Mutating a minibinder against a CBM-cenC domain-containing protein

The target is a CBM-cenC domain-containing protein from Bacteroidota.

Target sequence: MKNLLLLIITGLLVYGCSNSNQNATNNDAQTDDIAIAITNDMENALSGVPSWINEATVVKMPEGIAAHSGEYVTRVTEQEVYSYAFRETLSNINSKLPTAVIVEGWVYSPVENASLSIAMDINDNGNSIIWKSYVLSDAISELNKWNEFAARFAIDQPIKPEYQLKIFAYGGKKTAYFDDLKISFEY

Starting binder sequence: MDYEKENGLRVYTKEGFAVLMARDFVEDGEDDVEELVEEMREFLNDPSITLELVEKLVEEARAQ

Predicted starting complex, target first:
């Protein structure tokens, strides 16, 4: 049943020039706790197994400002507080339970925003079991510029395969943009 | 403590982030505490957060 997943992933393809179509999921049975990666560049609408985009938030940058890649980004605003929300049952991601979740991507903020963050909520039918948040302002060296971030959420409590993993952005009712998001897992 | 550092980034628990949200509320000059209560309940996934708790956090933030 899972044979096909092994094939997909040469997803790192560092050597390929790559006008290729990859929504790469890397599931190469490595021994070094290799993460399974789920990426979204906002351009191809090709998602991994889970659905994790609020389509109403996929926009172009303001005129004169480039996306990090391609033409489209996802945005938080005062009205659309959660532009980016990965939601999936853990057992649908992998038969194994992860020991960490890694969220990488690019963030653009036109304003100072002390609460701009990426949060993880692992919940049992909506009842939170683990909740953590990374403040992205720590990764923003300059406003009005794309800044790379990497957040590793360690899972240091027992979890069960039926729990839901939720990864989402929060902007405190201020505008910010995200592009080229990647969610990876350690096992 | 309100947060820990991991890989150079601040990592918050629910309680720590609620304090940050209250500070941000005061710094931004907002005044609708009931709206902040609902935002905290939703973002922190904690429906048990009360108006009294949030009022205390806001009062503490204003004392800064």
């Amino acid at each position: 049943m899972k044979n096909l997943l092994l094939l997909i992933i040469t997803g790192l393809l560092v050597y390929g020039c790559s006008n290729s179509n990859q929504n790469a999921t890397n599931n190469d049975a490595q021994t070094d706790d290799i993460a399974i990666a789920i990426t979204n560049d906002m351009e191809n609408a090709l998602s991994g197994v889970p659905s994790w985009i609020n389509e109403a938030t996929v926009v172009k940058m303001p005129e004169g400002i480039a996306a990090h890649s391609g033409e489209y980004v996802t945005r938080v605003t005062e009205q659309e507080v959660y532009s980016y929300a990965f939601r999936e049952t853990l057992s649908n991601i992998n038969s194994k339970l992860p020991t960490a979740v890694i969220v990488e991507g690019w963030v653009y903020s036109p304003v100072e925003n002390a609460s701009l963050s990426i949060a993880m909520d692992i919940n049992d039918n909506g009842n939170s079991i683990i909740w953590k948040s990374y403040v992205l302002s720590d990764a923003i060296s300059e406003l009005n510029k794309w800044n790379e971030f990497a957040a590793r959420f360690a899972i240091d409590q027992p979890i069960k395969p039926e729990y839901q993993l939720k990864i989402f952005a929060y902007g405190g009712k201020k505008t910010a943009y995200f592009d080229d998001l990647k969610i990876s897992f350690e096992y | 403590m309100d947060y820990e550092k991991e890989n150079g980034l601040r990592v918050y628990t629910k309680e720590g982030f609620a304090v940050l949200m209250a500070r941000d509320f005061v710094e931004d000059g907002e005044d609708d505490v009931e709206e902040l209560v609902e935002e905290m309940r939703e973002f922190l996934n904690d429906p048990s957060i009360t108006l009294e708790l949030v009022e205390k956090l806001v009062e503490e933030a204003r004392a800064q």

Every structure and binding outcome here comes from computed models of the complex, not from measurement.

Q: Does N45D tend to improve or spoil predicted binding?

A: It tends to spoil it, so the starting design remains the parent, the best design so far. The binder's loop residue N45 hydrogen bonds to the target's D121 and the backbone of G126. Aspartate gives up those bonds and puts a negative charge beside D121. That repulsion probably outweighs its new salt bridge to target K166.

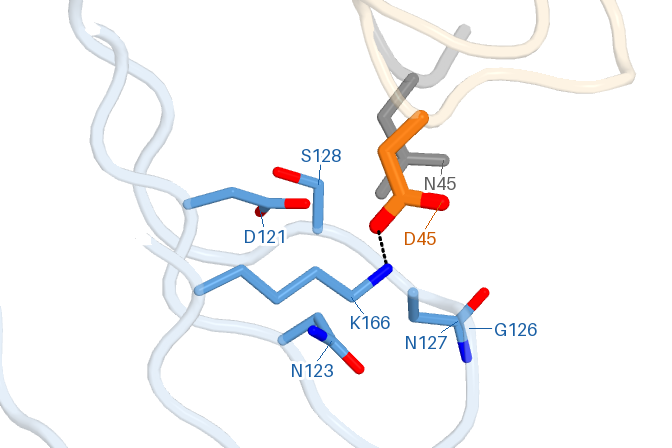
N45D, with the old side chain in gray, the new one in orange, and target residues including D121, G126 and K166 in blue. Only one of the repeated predictions is pictured each time, with dashes for its possible hydrogen bonds; only those that persist from model to model count as bonds in the text.

Q: What does E42D+L44P do to predicted affinity?

A: It lowers it sharply. In the binder's second helix, D42 still lies against target Y82 and adds a hydrogen bond to it, while P44 keeps leucine's contact with target W131. These contacts don't explain the drop. Proline may strain the helix, but the pairing leaves that untested.

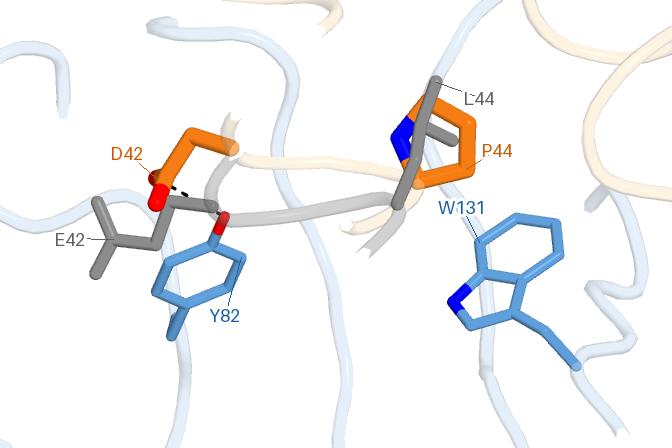
E42D+L44P beside target Y82 and W131.

Q: Where does F17S+E42F land relative to the parent?

A: Below it in predicted binding. F17, in the binder's first helix, spreads across target S115, S117, W131, S133 and Y170, whereas the small serine reaches only W131. Binder position 42 meets target Y82 either way. Lost packing at 17 is the likelier cause, though the mutations aren't separated.

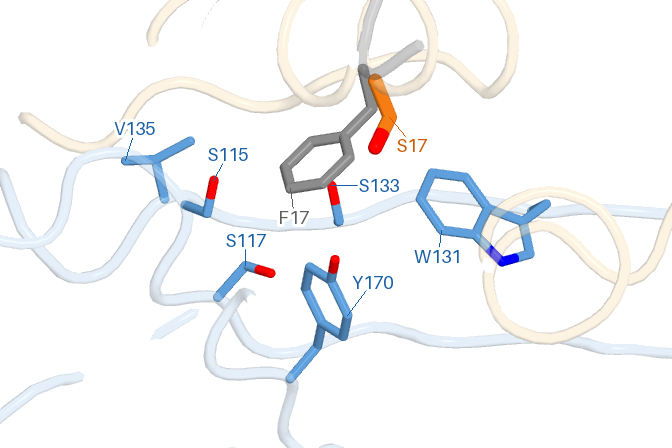
F17S among target S115, S117, W131, S133 and Y170.

Q: Is F17L+L44K expected to help or harm binding?

A: It is expected to harm it badly. In the parent, both binder residues rest on target W131, and F17 also reaches target Y170. The candidate cannot be placed reliably on the target, so there are no new contacts to read. Removing a ring and adding a charge may both suit this aromatic surface poorly.

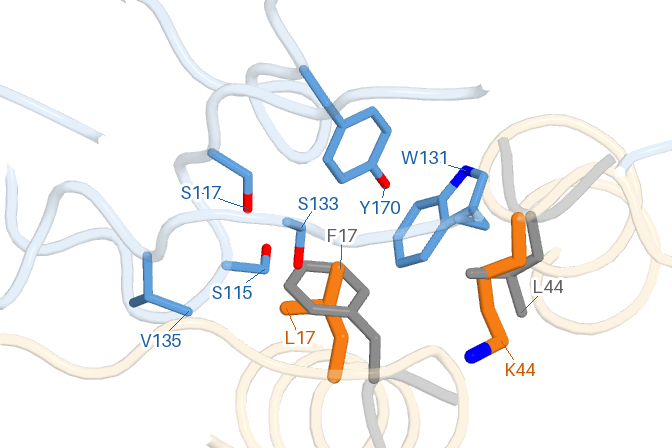
F17L+L44K with target W131, S133 and Y170.

Q: How does L9Y affect modelled affinity?

A: It leaves it about unchanged, and the parent stays. On the binder's second strand, L9 touches target Y134, D138, A139 and A151. Tyrosine keeps Y134 and A139 and trades the others for A150. There seems to be room for a ring here, but little reward for one.

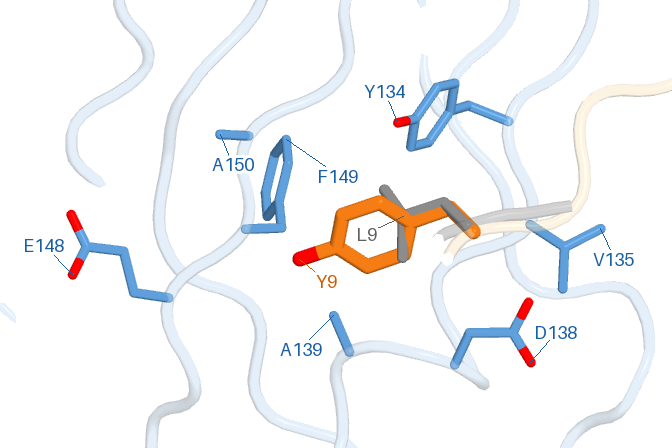
L9Y near target Y134, A139 and A150.

Q: Where does R10L stand against the parent?

A: Below it, by prediction. The binder's R10, also on the second strand, pairs backbone to backbone with target V135 and holds target D138 through a hydrogen bond and a salt bridge. Leucine only grazes this stretch. Even the backbone pairing disappears, suggesting that arginine helps seat the strand.

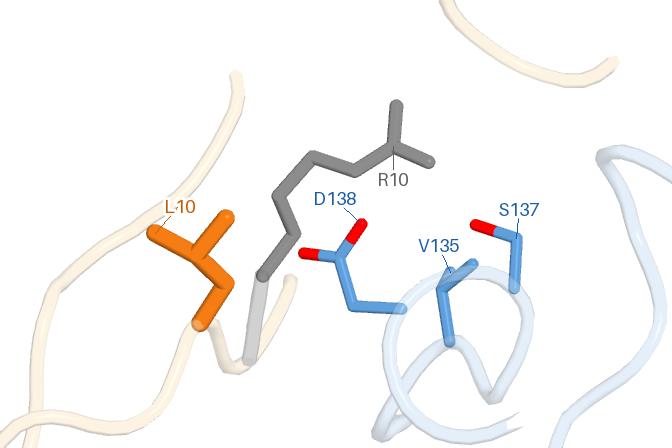
R10L beside target V135, S137 and D138.

Q: Does V11L+L44K improve or spoil computed binding?

A: It spoils it considerably. On the binder's second strand, L11 keeps valine's contact with target Y134 and adds K132, while binder K44 stays against target W131. Nearby, binder R10 loses its packing and backbone hydrogen bond with target D138. The larger L11 may displace the strand, or lysine may be a poor substitute against tryptophan.

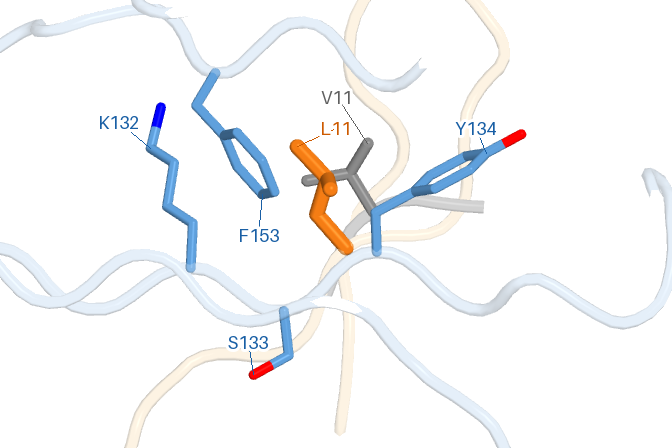
V11L with target K132, S133 and Y134.

Q: What does T13S+F43A do to expected affinity?

A: It leaves it much the same, and neither mutation is kept. Binder loop position 13 merely brushes target W131 before and after. F43, in the second helix, fits among target Y82, A119, W131, F168 and Y170. Alanine packs only against Y170 but retains the backbone hydrogen bonds to Y82 and W131. The ring apparently contributes less than its broad contact suggests.

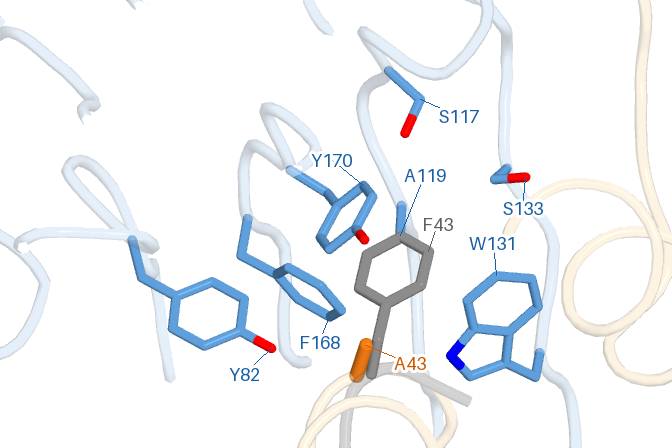
F43A among target Y82, W131, F168 and Y170.

Q: Where does E6I+L9N land relative to the parent?

A: On par in the models, so the parent is retained. E6, on the binder's first strand, hydrogen bonds to target Y134 and forms a salt bridge with R152, and isoleucine loses both. Binder N9 packs less widely than leucine but supplies its own hydrogen bond to Y134, which may compensate.

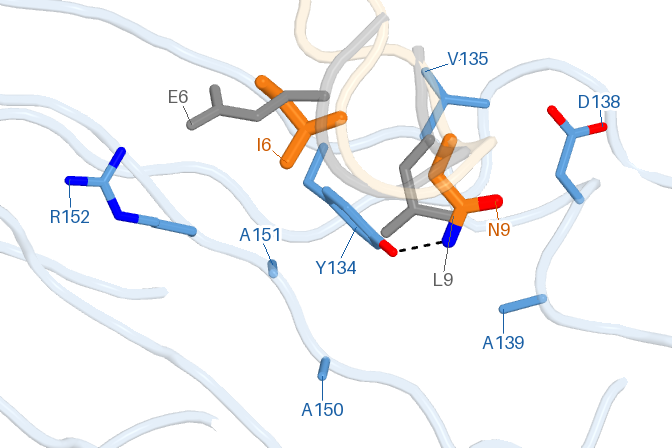
E6I+L9N near target Y134, D138 and R152.

Q: Does F43L tend to strengthen or weaken predicted binding?

A: It tends to strengthen it, and this candidate becomes the parent. Leucine keeps the packing against target Y82, F168 and Y170 and the backbone hydrogen bond to W131, while shedding phenylalanine's other contacts. Elsewhere, binder D24 gains a hydrogen bond to target Y170, and binder F17 lets go of target S115 and S117. A medium-sized hydrophobic side chain may let the helices settle better against the aromatic patch.

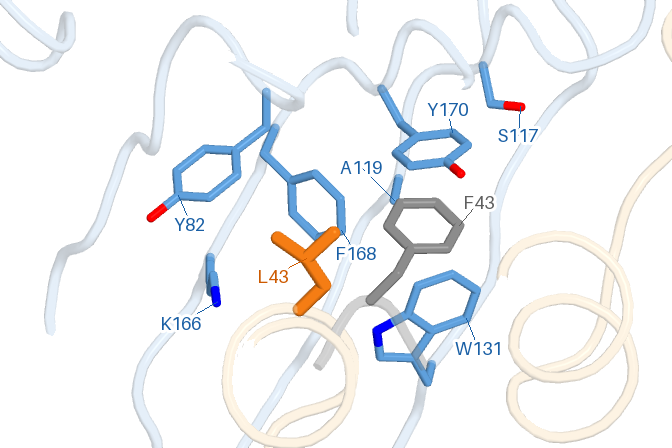
F43L among target Y82, W131, F168 and Y170.

Q: What does R10D do to predicted affinity?

A: It lowers it steeply. The parent's R10 pairs with the backbone of target V135 and forms a salt bridge with D138. With aspartate, no dependable binding arrangement emerges. A plausible reason is that the charge reversal turns attraction to D138 into repulsion.

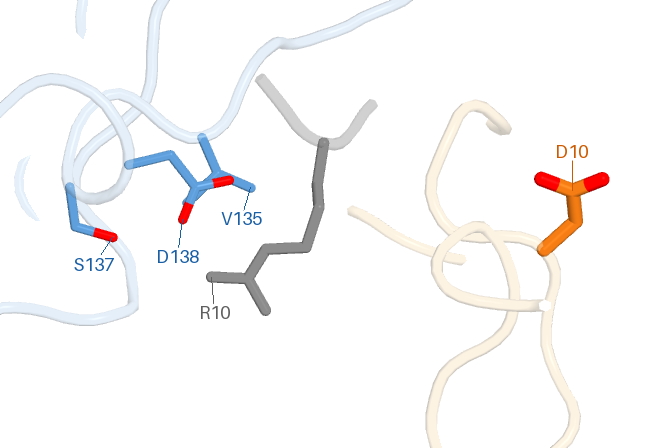
R10D laid onto the parent's pose, with target V135, S137 and D138.

Q: How does E6D+N45A compare with the parent?

A: It is level in predicted binding and is not carried forward. Binder D6 preserves glutamate's hydrogen bond and packing with target Y134. Binder A45 loses the hydrogen bond to target D121 and much of asparagine's packing, but keeps a backbone pairing with target S128. The asparagine side chain thus looks dispensable, which supports charge as the trouble with N45D.

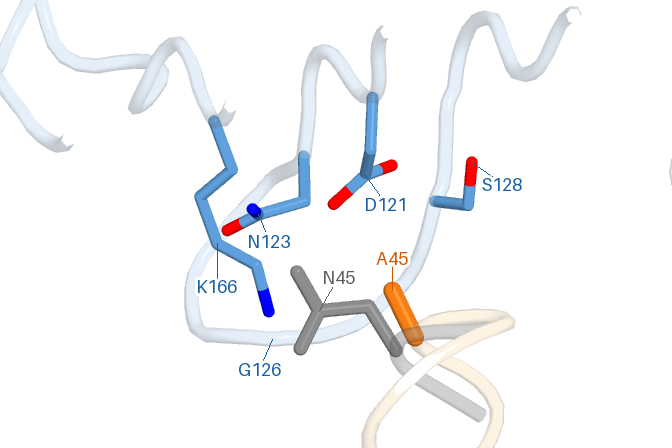
N45A beside target D121, N123 and S128.

Q: Does T13S alone improve or spoil modelled binding?

A: It seems to do neither, so threonine stays. Either side chain in this binder loop only skims target W131, and losing a methyl group probably matters little there. A salt bridge appears between binder E6 and target K132 without evident benefit.

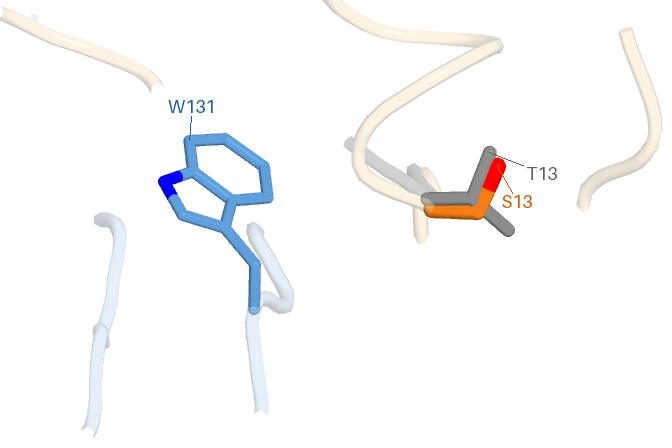
T13S near target W131.

Q: What happens to computed affinity with L43E?

A: It falls. Glutamate still touches target Y82 and gains a salt bridge to K166, but loses leucine's packing against F168 and Y170 and the backbone hydrogen bond to W131. The ion pair probably cannot repay the cost of bringing a charge among these aromatic rings.

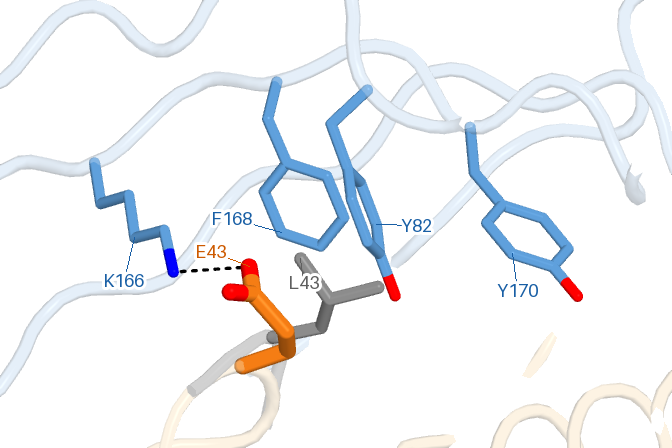
L43E with target Y82, K166, F168 and Y170.

Q: Where does F17V+M21E land relative to the parent?

A: Far below it in the predictions. From the binder's first helix, F17 covers target W131, S133 and Y170, and M21 also leans on Y170. The candidate's placement is too uncertain to interpret. Shrinking one hydrophobic residue and charging another could undermine this face, and valine is also a poor helix former.

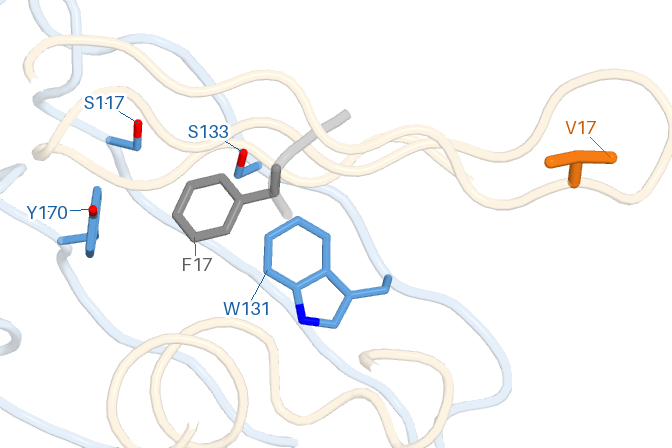
F17V laid onto the parent's pose, with target W131, S133 and Y170.

Q: Is E6D+V11A expected to improve or spoil binding?

A: It is expected to improve it, and both mutations join F43L in the new parent. Binder D6 keeps the hydrogen bond to target Y134 and adds a salt bridge to K132. Binder A11 still touches Y134 but drops valine's contact with K132. Alanine may free that lysine to meet the aspartate. E6D brings no gain alongside N45A, but neither of the present mutations is tested alone, so the credit stays with the pair.

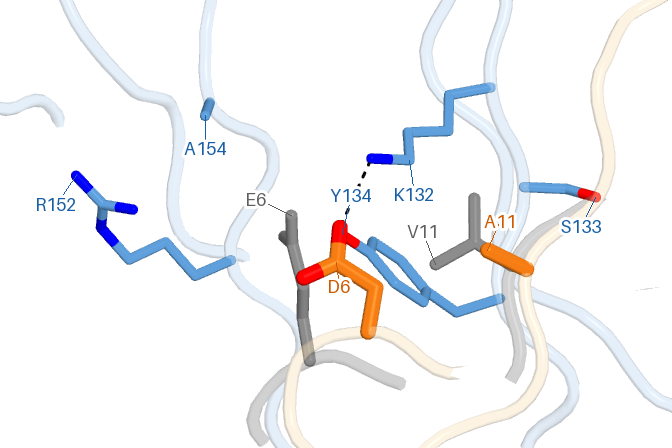
E6D+V11A beside target K132, Y134 and R152.

Q: What does L20Y do to predicted affinity?

A: It lowers it greatly. L20, in the binder's first helix, rests on target S115. Tyrosine adds hydrogen bonds to target A114 and S115, but its binder neighbors pay: F17 leaves target S133, M21 leaves target Y170, and D24 loses its hydrogen bond to S115. The bulky ring seems to lever the helix away.

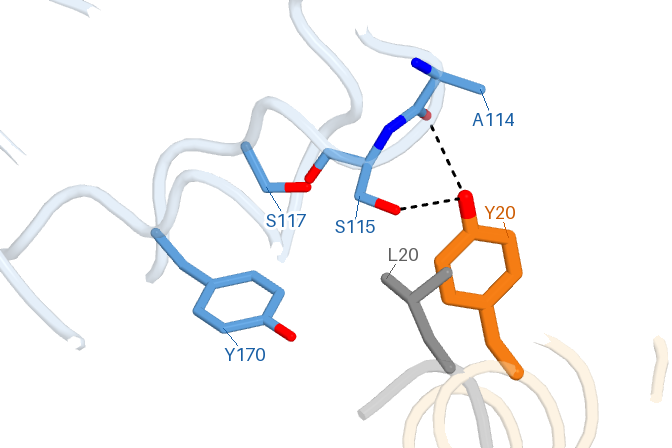
L20Y near target A114, S115 and Y170.

Q: Where does E30Q stand against the parent?

A: Far below it in modelled binding. The binder's loop residue E30 forms a salt bridge with target K173, despite lying near the target's negative E78. Glutamine is similar in size but neutral, and hardly reaches K173. Binder D24 also loses its packing against target Y170. The charge appears to anchor this edge of the interface.

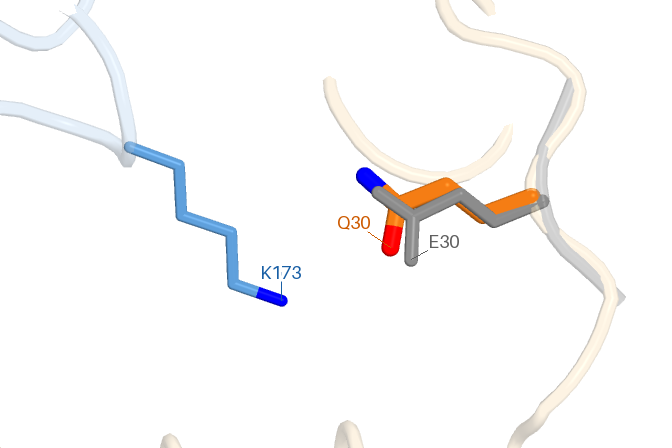
E30Q beside target K173, with the parent laid onto the candidate's pose.

The best design overall is E6D+V11A+F43L. It is predicted to bind far better than the start, with a confidently modelled interface.

Final binder sequence: MDYEKDNGLRAYTKEGFAVLMARDFVEDGEDDVEELVEEMRELLNDPSITLELVEKLVEEARAQ

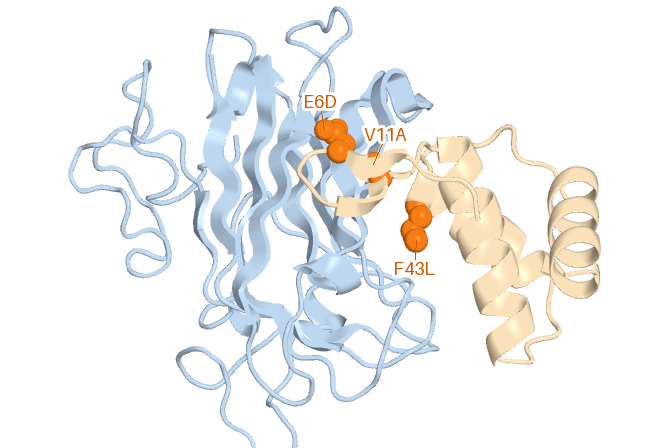
The final complex, with the target in pale blue, the binder in pale orange, and side chains that differ from the start as orange spheres.

The predictions favor a binder that lays a strand along target S133 to V135, using the backbones of binder R10 and Y12. Arginine beats leucine and aspartate at position 10, although in the final model it hydrogen bonds to target S137 and no longer bridges to D138. Beside it, the short binder pair D6 and A11 suits target K132 and Y134. Binder positions 9 and 13 look tolerant.

Over the target's aromatic Y82, W131, F168 and Y170, the models favor hydrophobic side chains of fitting size, with leucine preferred to phenylalanine or glutamate at binder position 43. Binder F17, M21 and L44 are worth keeping, though that evidence comes only from paired mutations. Binder L20 suits target S115 and leaves binder D24 able to hydrogen bond there, while binder position 30 wants a negative charge for target K173.

The predictions argue against acidic residues at binder positions 10, 43 and 45, against a bulky ring at 20, and probably against proline or lysine at 44. They favor a new hydrogen bond or salt bridge only when it fits the packing and charges around it.